Mutations in a nanobody designed against a Methanosphaera DUF4268 protein

The target is a DUF4268 domain-containing protein from Methanosphaera, and the sequence used here may represent a single domain of it. The site combines a helix bearing aromatic, aliphatic and acidic side chains with a neighbouring strand and nearby loops. The binder is a nanobody (VHH) of 121 residues. Every statement about binding, like every structure, comes from computation rather than measurement.

Target sequence: MKLSNVKKSLAHLSLKINTQKKHILTQIWIKNNNELFEYLFTNKETIEEELGFELFWRNKENNKSSTIGIRRNIDSIKKDNWDEYIKWHIDMGEKFNKVFTPIIKEFENEHC

Starting nanobody sequence: QVQLVESGGGLVQAGGSLRLSCAASGYTDGIYLVGWFRQAPGKEREGVAAMLTGNGDTLYADSVKGRFTISRDKGKNTVYLQMDSLKPEDTATYYCAAIEVLSGGRLKHHWGQGTQVTVSS

The predicted pose of the binder on its target:
């Protein structure tokens, strides 16, 4: 799923499964753009209030990308839960798109 | 209409390899995921490996991670499942699937006919 009218090279949505930590996640992935990350972080409380839940916020550590997202714990090895994972990712993606896209577009207008 | 046709199943000894193919046609813009599910007799169908159509991210069941690889051809009309280091517990009917997201967020599953994989000890 992509962010509406946002360049893919700037930011995009991704679904990940982490079997060692037994979670799935939906995240905004930001390639090498600390200014965008900080712009979004300045809006952290508003973003989380509009979504209705807290997010993880991981800025660059050793490499050039940042991630902002939500995790959900799962018991993935015992059940066919892929429909539930897909529905969750679609629902989260729609919520993220609604909340993040306007802010990312505002950033683009000010910096591009 | 989405149509999915599997091939490549068969009988193989433990430790062996098989490559499944799924020829797909009639894809719509609403197709979110393509991949492979399997079902052994008397058991519930489970996901094996899948690929998100939008960004190419892959999903794997824990039981196959590191042994199975999903891939897609350049034309995106064929999805493959490379199965290495096969175990008797991998014995199942393998189904190609495409999951479509419809208006209102409803999911519609499109299934192939299934291809049998039997792994002998």
């Amino acid at each position: 799923m992509k962010l509406s009218n946002v360049k893919k090279s700037l930011a995009h949505l991704s679904l990940k499964i982490n079997t060692q930590k037994k979670h799935i996640l939906t995240q905004i992935w930001i390639k090498n753009n600390n200014e965008l990350f900080e712009y979004l972080f300045t809006n952290k409380e508003t973003i989380e209030e509009e979504l209705g839940f807290e997010l993880f916020w991981r800025n660059k550590e050793n490499n050039k990308s940042s991630t902002i997202g939500i995790r959900r714990n799962i018991d993935s090895i015992k059940k066919d839960n892929w429909d539930e994972y897909i529905k969750w990712h679609i629902d989260m993606g729609e919520k993220f798109n609604k909340v993040f896209t306007p802010i990312i577009k505002e950033f683009e207008n000010e910096h591009c | 209409q989405v149509q999915l046709v599997e091939s490549g199943g068969g009988l193989v000894q433990a430790g062996g390899s098989l490559r499944l193919s799924c020829a797909a046609s009639g894809y719509t813009d609403g197709i979110y995921l393509v991949g492979w599910f399997r079902q052994a007799p008397g058991k519930e169908r489970e996901g094996v490996a899948a690929m998100l159509t939008g960004n190419g991210d892959t999903l794997y069941a824990d039981s196959v991670k590191g042994r199975f690889t999903i891939s897609r051809d350049k034309g995106k009309n064929t999805v493959y499942l490379q199965m290495d280091s096969l175990k008797p517990e991998d014995t199942a009917t393998y189904y190609c699937a495409a999951i479509e997201v419809l208006s209102g967020g409803r999911l519609k599953h499109h299934w192939g006919q299934g291809t049998q994989v039997t792994v002998s000890s």

In the starting model, nanobody Phe37, Ala50 and Leu59 surround Trp82 of the target helix, while nanobody Tyr32, Leu33, Ile99, Val101 and Leu107 cover the patch formed by target Ile86 and Ile90. The nanobody's CDR2 loop meets the target strand from Leu15 to Ile17. Mutations are always in the nanobody, and each candidate is made from and compared with the parent sequence, meaning the best design up to that point.

The first candidate carries p.Leu59Phe/p.Val101Leu. In the parent sequence, Leu59 of CDR2 rests against target Ile17 and Trp82, and Val101 of CDR3 against target Ile90. The candidate ranks worse. The model cannot place it reliably on the target, so its contacts are unknown. Both mutations add hydrophobic bulk and either might crowd the interface, but their effects cannot be separated.

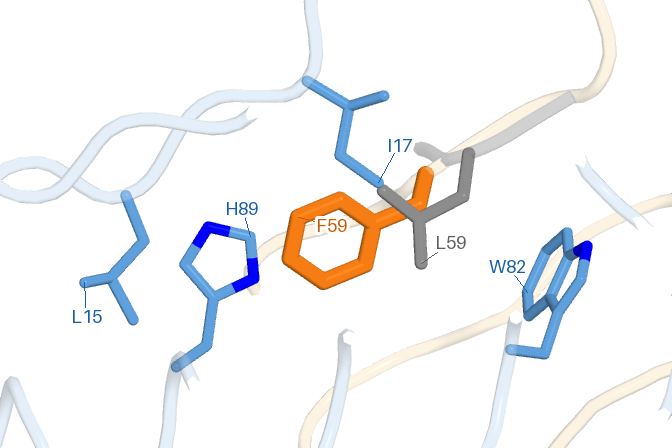
The p.Leu59Phe site with target Leu15, Ile17, Trp82 and His89, with the old side chain in gray, the new one in orange and target residues in blue. These views use one predicted model apiece and draw its polar contacts as dashes; only those that persist from model to model count as bonds in the text.

The mutation p.His109Asp puts an acid in place of a CDR3 histidine that hydrogen bonds to target Asp83. Predicted binding is weaker, and no dependable arrangement of the complex emerges. A likely cause is that a hydrogen bond partner gives way to a carboxylate, which would repel the target aspartate.

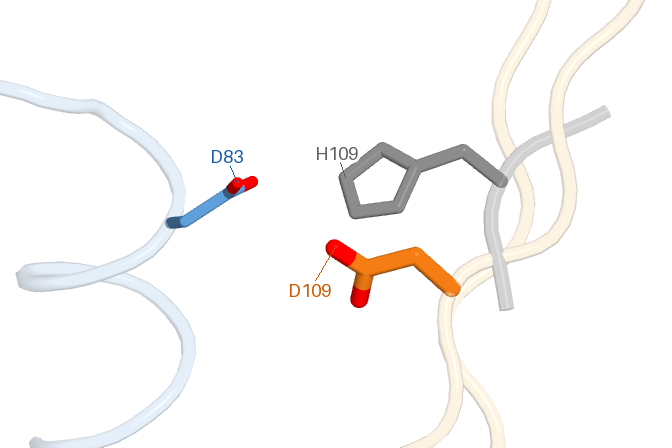
The p.His109Asp site beside target Asp83.

In CDR2, p.Asp57Ser removes the charge from a residue that forms a salt bridge with target Lys16. The candidate ranks about the same, and the parent sequence is retained. Its position on the target is uncertain, so the contacts cannot explain why losing the charge makes so little difference here.

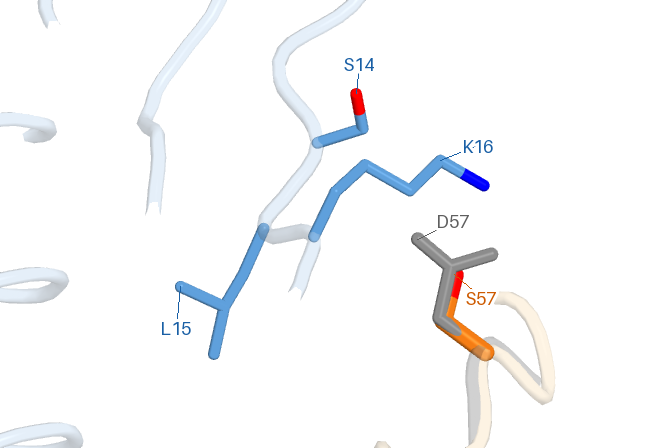
The p.Asp57Ser variant laid onto the parent's pose, near target Ser14, Leu15 and Lys16.

Tyr32 of CDR1 lies against target Ile86 and Ile90, and p.Tyr32Leu exchanges its ring for a smaller aliphatic group. This candidate is predicted to bind more weakly. Its contacts are unresolved, but the result suggests that hydrophobicity alone does not replace the broad face or the hydroxyl of tyrosine.

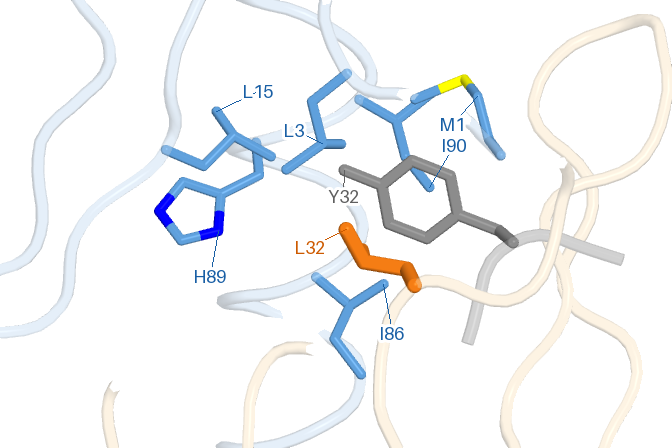
The p.Tyr32Leu site among target residues including Leu15, Ile86, His89 and Ile90.

The pair p.Tyr32Thr/p.Leu107Met changes the same tyrosine together with Leu107 of CDR3, which contacts target Asp83, Ile86 and Lys87. By the model, the candidate is less likely to bind, and it has no well-defined placement. Threonine would probably cover less of the target isoleucines than tyrosine does, although the flexible methionine may share the responsibility.

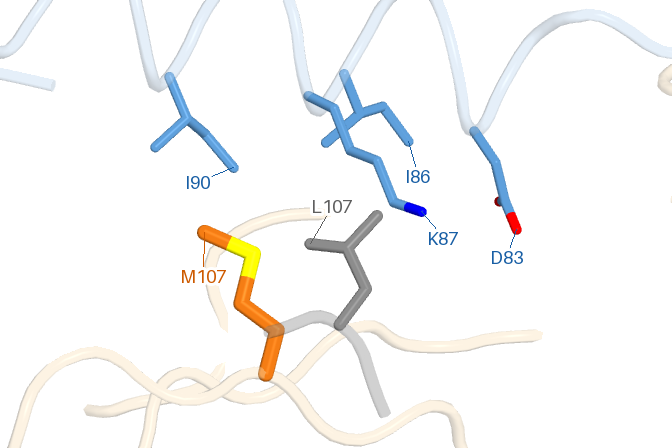
The p.Leu107Met site, with the variant laid onto the parent's pose, near target Asp83, Ile86, Lys87 and Ile90.

With p.His109Tyr, the histidine bonded to target Asp83 becomes a larger aromatic residue. The result ranks worse and yields no trustworthy complex. Tyrosine can donate a hydrogen bond, but its hydroxyl lies farther from the backbone than the histidine nitrogens do and may miss the aspartate.

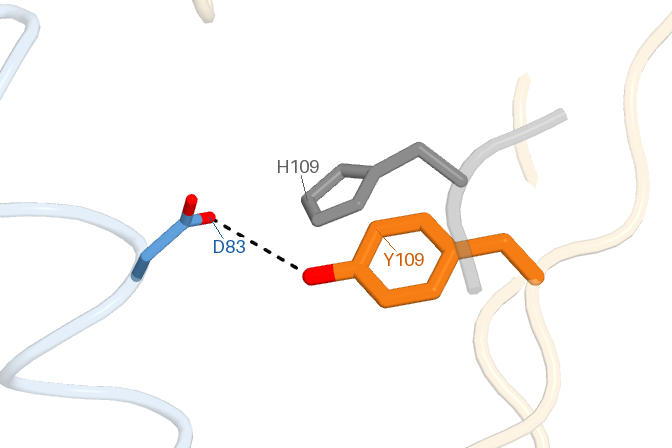
The p.His109Tyr site beside target Asp83.

The mutation p.Tyr32Asn substitutes a short amide for the ring that covers target Ile86 and Ile90. Predicted binding weakens. No reliable contacts are available, but a small polar group would be a poor match for two isoleucines. The starting design remains the parent sequence.

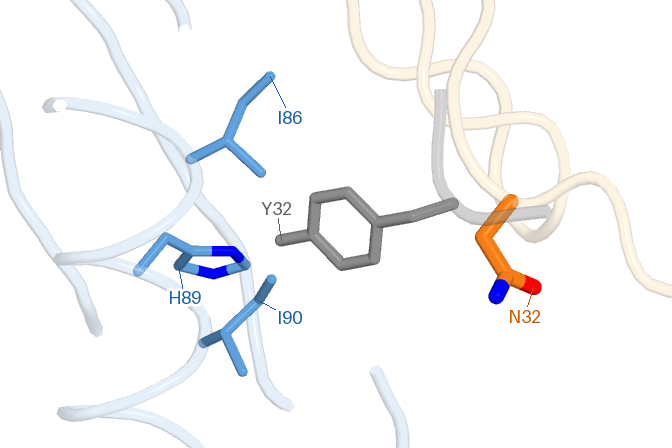
The p.Tyr32Asn variant superposed on the parent's pose, with target Ile86, His89 and Ile90.

The next candidate carries p.Asp29Glu/p.Leu107Arg. Asp29 of CDR1 has no persistent contact with the target, whereas Leu107 lies against target Asp83, Ile86 and Lys87. The candidate ranks far better and becomes the parent sequence. Arg107 forms a salt bridge with target Asp83 and lies along Ile86 and Ile90, while Glu29 still has no regular partner. Elsewhere, nanobody Asn55 gains a hydrogen bond to the backbone of target Leu15, and Val101 reaches target Met1. Nanobody Leu52 loses its contact with target Leu15, and His109 its bond to target Asp83. Arginine plausibly suits this position because its hydrocarbon stem covers the isoleucines while its charged tip meets the acid. Neither mutation is tested alone, however, so the gain belongs to the pair.

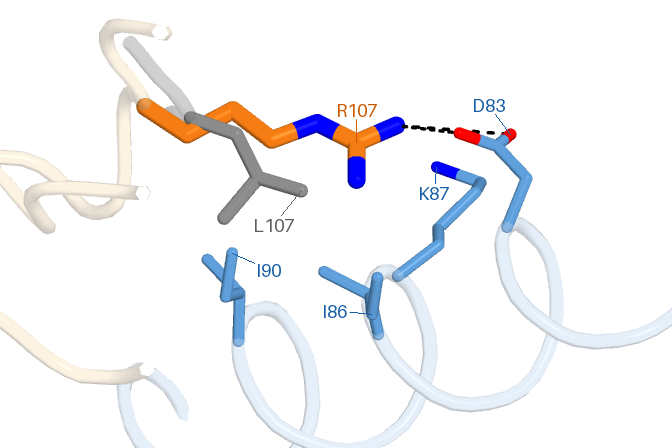
The p.Leu107Arg site, with the earlier binder laid onto the candidate's pose, near target Asp83, Ile86, Lys87 and Ile90.

Leu52 of CDR2 now sits against target Lys16 and Ile17, and p.Leu52Asp makes it acidic. Predicted binding is far weaker, and the model settles on no convincing complex. Although a lysine is nearby, this position probably needs nonpolar contact with the strand, and partly burying a carboxylate would be costly.

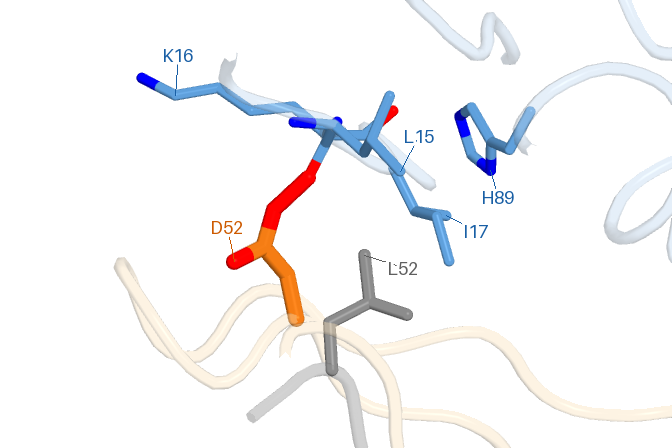
The p.Leu52Asp site with target Leu15, Lys16, Ile17 and His89.

The mutation p.Tyr32Leu is next made in the current parent sequence, where the tyrosine contacts target Leu15, Ile86 and His89 and also hydrogen bonds to that histidine. The candidate ranks far worse. Its placement is unreliable, but leucine cannot supply the side-chain hydrogen bond and would probably fill less of the space between strand and helix.

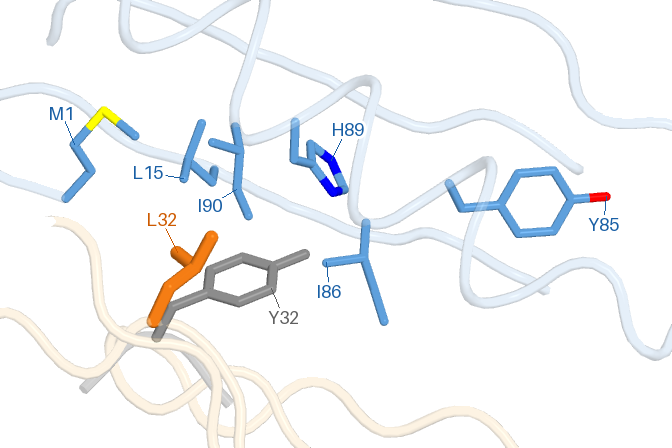
The p.Tyr32Leu site with target Met1, Leu15, Tyr85, Ile86, His89 and Ile90.

In this parent sequence, Asp57 hydrogen bonds to the backbone of target Ile17, and p.Asp57Thr replaces it with a neutral, branched alcohol. The model finds this candidate far less likely to bind and leaves its contacts undetermined. Loss of the carboxylate may contribute, as may a branch at the beta carbon that fits poorly so close to the target strand.

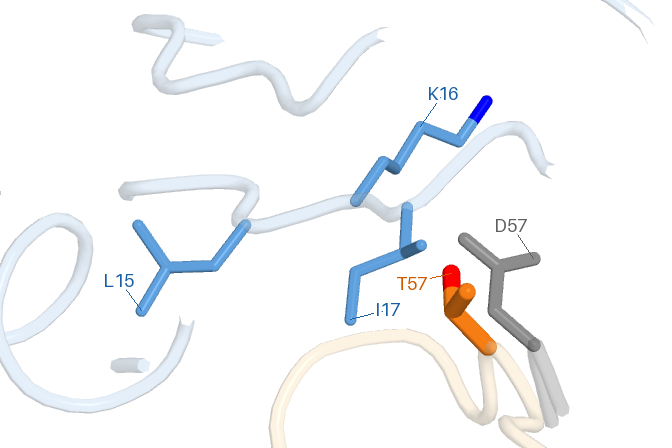
The p.Asp57Thr site alongside target Leu15, Lys16 and Ile17.

In CDR3, p.Val101Phe enlarges a residue that touches target Met1 and Ile90. The candidate is predicted to bind more tightly, and the mutation is carried forward. Phe101 keeps those partners and adds target Ile86 and His89. The ring appears to span a largely hydrophobic surface that valine is too short to cover.

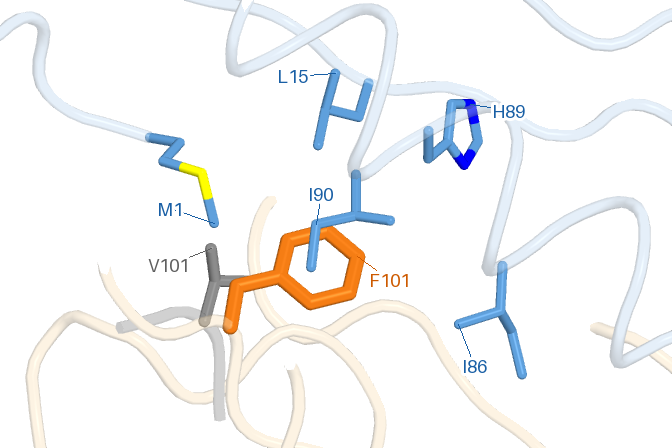
The p.Val101Phe site with target Met1, Leu15, Ile86, His89 and Ile90.

Gly105 of CDR3 only grazes target Ile90 and Glu94, and p.Gly105Pro gives it a rigid ring. The candidate ranks worse. Pro105 makes no lasting target contact, nanobody Phe101 exchanges target His89 for Gly93, and Arg107 loses its salt bridge with target Asp83. Proline probably reshapes the loop, which would explain how a residue with so little contact of its own affects its neighbours.

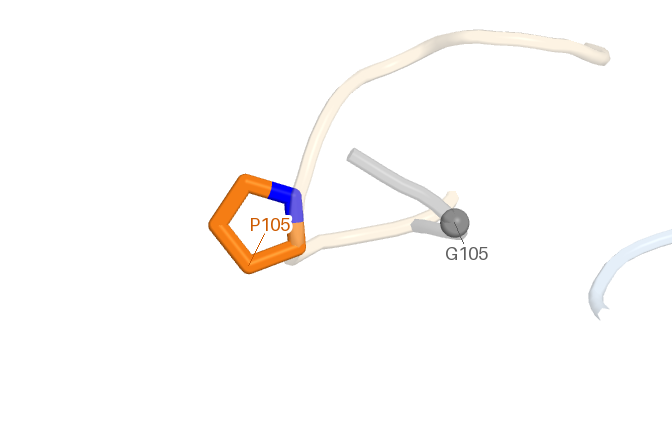
The p.Gly105Pro site, with the earlier binder laid onto the candidate's pose and no target residue near enough to draw.

The mutation p.Asp57Ser is now applied to a parent sequence in which the aspartate pairs with target Lys16, rests on Ile17 and hydrogen bonds to the Ile17 backbone. Here predicted binding is weaker. Ser57 preserves the interactions with Ile17 but lacks the salt bridge. Nanobody Asn55 trades its bond to the target Leu15 backbone for contact with Lys16, and Phe37 loses touch with target Trp82. The charge seems to matter more here than in the starting design, perhaps because the surrounding interface has changed.

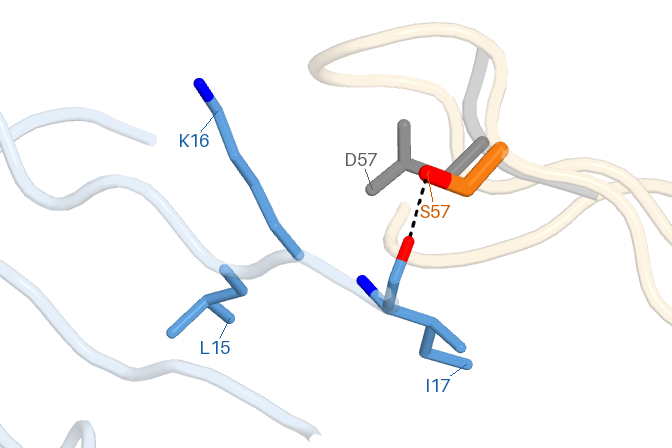
The p.Asp57Ser site alongside target Leu15, Lys16 and Ile17.

Also in CDR2, p.Asn55Ser shortens the residue that hydrogen bonds to the backbone of target Leu15. This candidate ranks better and takes over as the parent sequence. Ser55 gives up the bond and only brushes target Leu15 and Lys16, so its contacts do not explain the gain. One possibility is that a smaller residue lets the loop sit more comfortably against the strand.

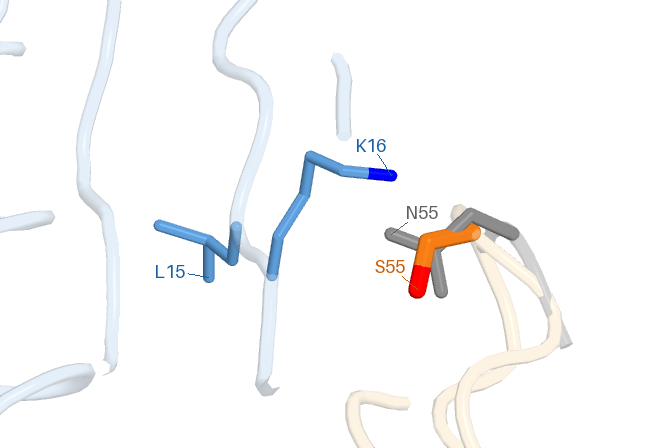
The p.Asn55Ser site near target Leu15 and Lys16.

The pair p.Asp57Arg/p.Leu59Ser alters the aspartate that engages target Lys16 and Ile17 and the leucine that lies against target Ile17, Trp82 and Tyr85. The candidate is predicted to bind far more weakly, with no credible placement. Arginine would bring a positive charge near the target lysine, and serine would leave hydrophobic surface uncovered. Either or both could account for the loss.

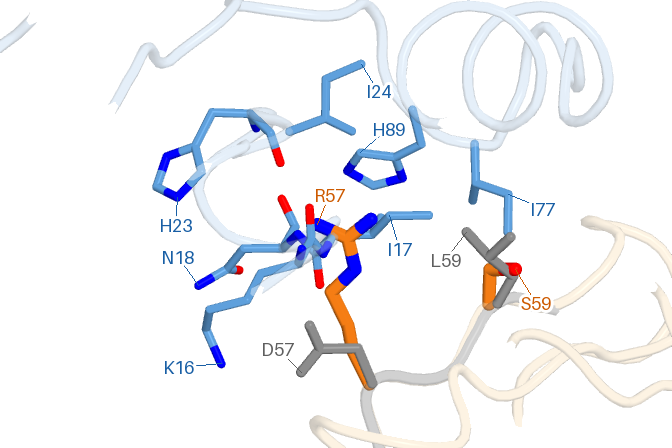
The p.Asp57Arg/p.Leu59Ser variant laid onto the parent's pose, with target residues including Lys16, Ile17, Asn18 and His89.

With p.Asp57Val, a nonpolar side chain replaces the acid that bonds to target Lys16 and the Ile17 backbone. The candidate ranks far worse, and its interface cannot be read with confidence. A valine side chain can make neither polar interaction. It also shares the beta branch of threonine, and both fare worse against their parents than serine does, suggesting that shape matters as well as charge.

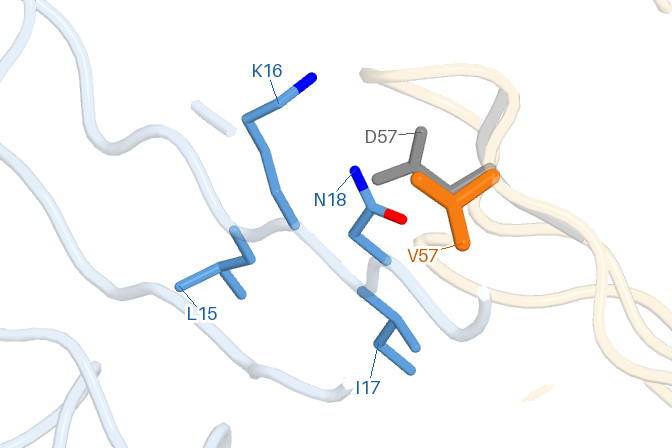
The p.Asp57Val variant superposed on the parent's pose, with target Leu15, Lys16, Ile17 and Asn18.

In CDR1, p.Glu29Asp/p.Tyr32Val restores the original residue at position 29 and shrinks the one at 32. In this parent sequence, Glu29 touches target Lys2, while Tyr32 contacts target Leu15, Ile86 and His89 and hydrogen bonds to the histidine. Predicted binding is far weaker, and no clear binding geometry results. Loss of the tyrosine would fit the other results at position 32, but a contribution from the shorter acid cannot be excluded.

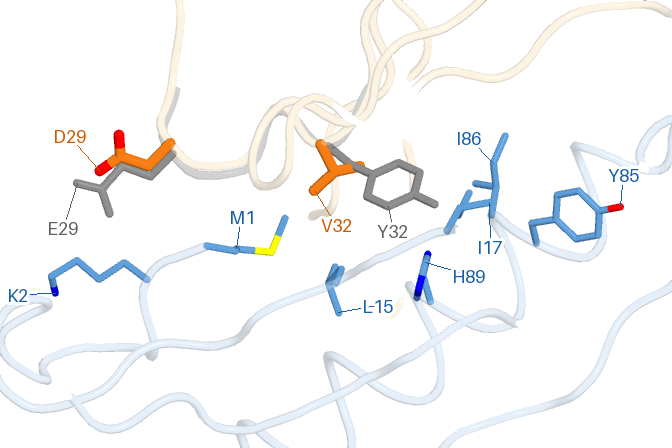
The p.Glu29Asp/p.Tyr32Val variant laid onto the parent's pose, with target residues including Lys2, Leu15, Ile86 and His89.

The best design overall carries p.Asp29Glu/p.Asn55Ser/p.Val101Phe/p.Leu107Arg. It ranks far better than the starting nanobody, and its interface is predicted with confidence.

Final nanobody sequence: QVQLVESGGGLVQAGGSLRLSCAASGYTEGIYLVGWFRQAPGKEREGVAAMLTGSGDTLYADSVKGRFTISRDKGKNTVYLQMDSLKPEDTATYYCAAIEFLSGGRRKHHWGQGTQVTVSS

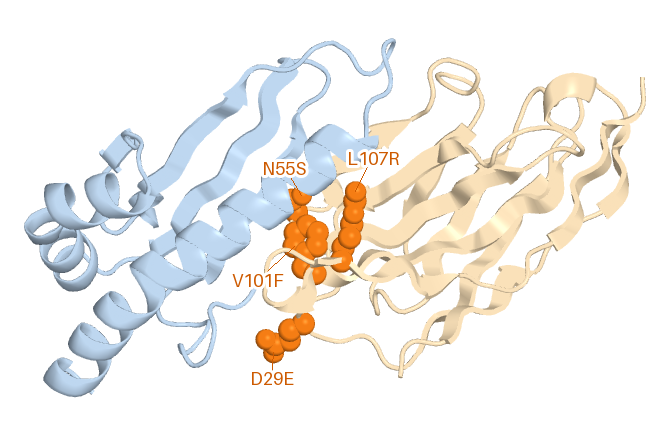
The whole final complex, with the target in pale blue, the nanobody in pale orange and the side chains that differ from the start as orange spheres.

The predictions favor a binder that covers the hydrophobic face of the target helix and meets the charges around it. Aromatic residues are preferred at nanobody positions 32 and 101, where tyrosine and phenylalanine both lie against target Ile86 and His89, and the tyrosine adds a hydrogen bond to the histidine. Nanobody Leu33 also covers target Ile86, and Phe37, Ala50 and Leu59 enclose target Trp82, although none of these is mutated on its own. Arginine at 107 complements target Asp83, with the caveat that its predicted benefit is seen together with glutamate at 29. Along the target strand, the model favors leucine at nanobody position 52, a small serine at 55, and aspartate at 57 to engage target Lys16 and the Ile17 backbone. The backbones of nanobody Gly104 and Gly105 hydrogen bond to target Glu94 in the final model, which argues for preserving the shape of that loop.

The predictions disfavor smaller, nonaromatic residues at nanobody position 32, an acid at 52, beta-branched residues at 57 and proline at 105. In the starting design, they also disfavor aspartate or tyrosine in place of His109. Nanobody Asp62 ends up close to the like charge of target Asp80, a possible repulsion that none of the candidates tests.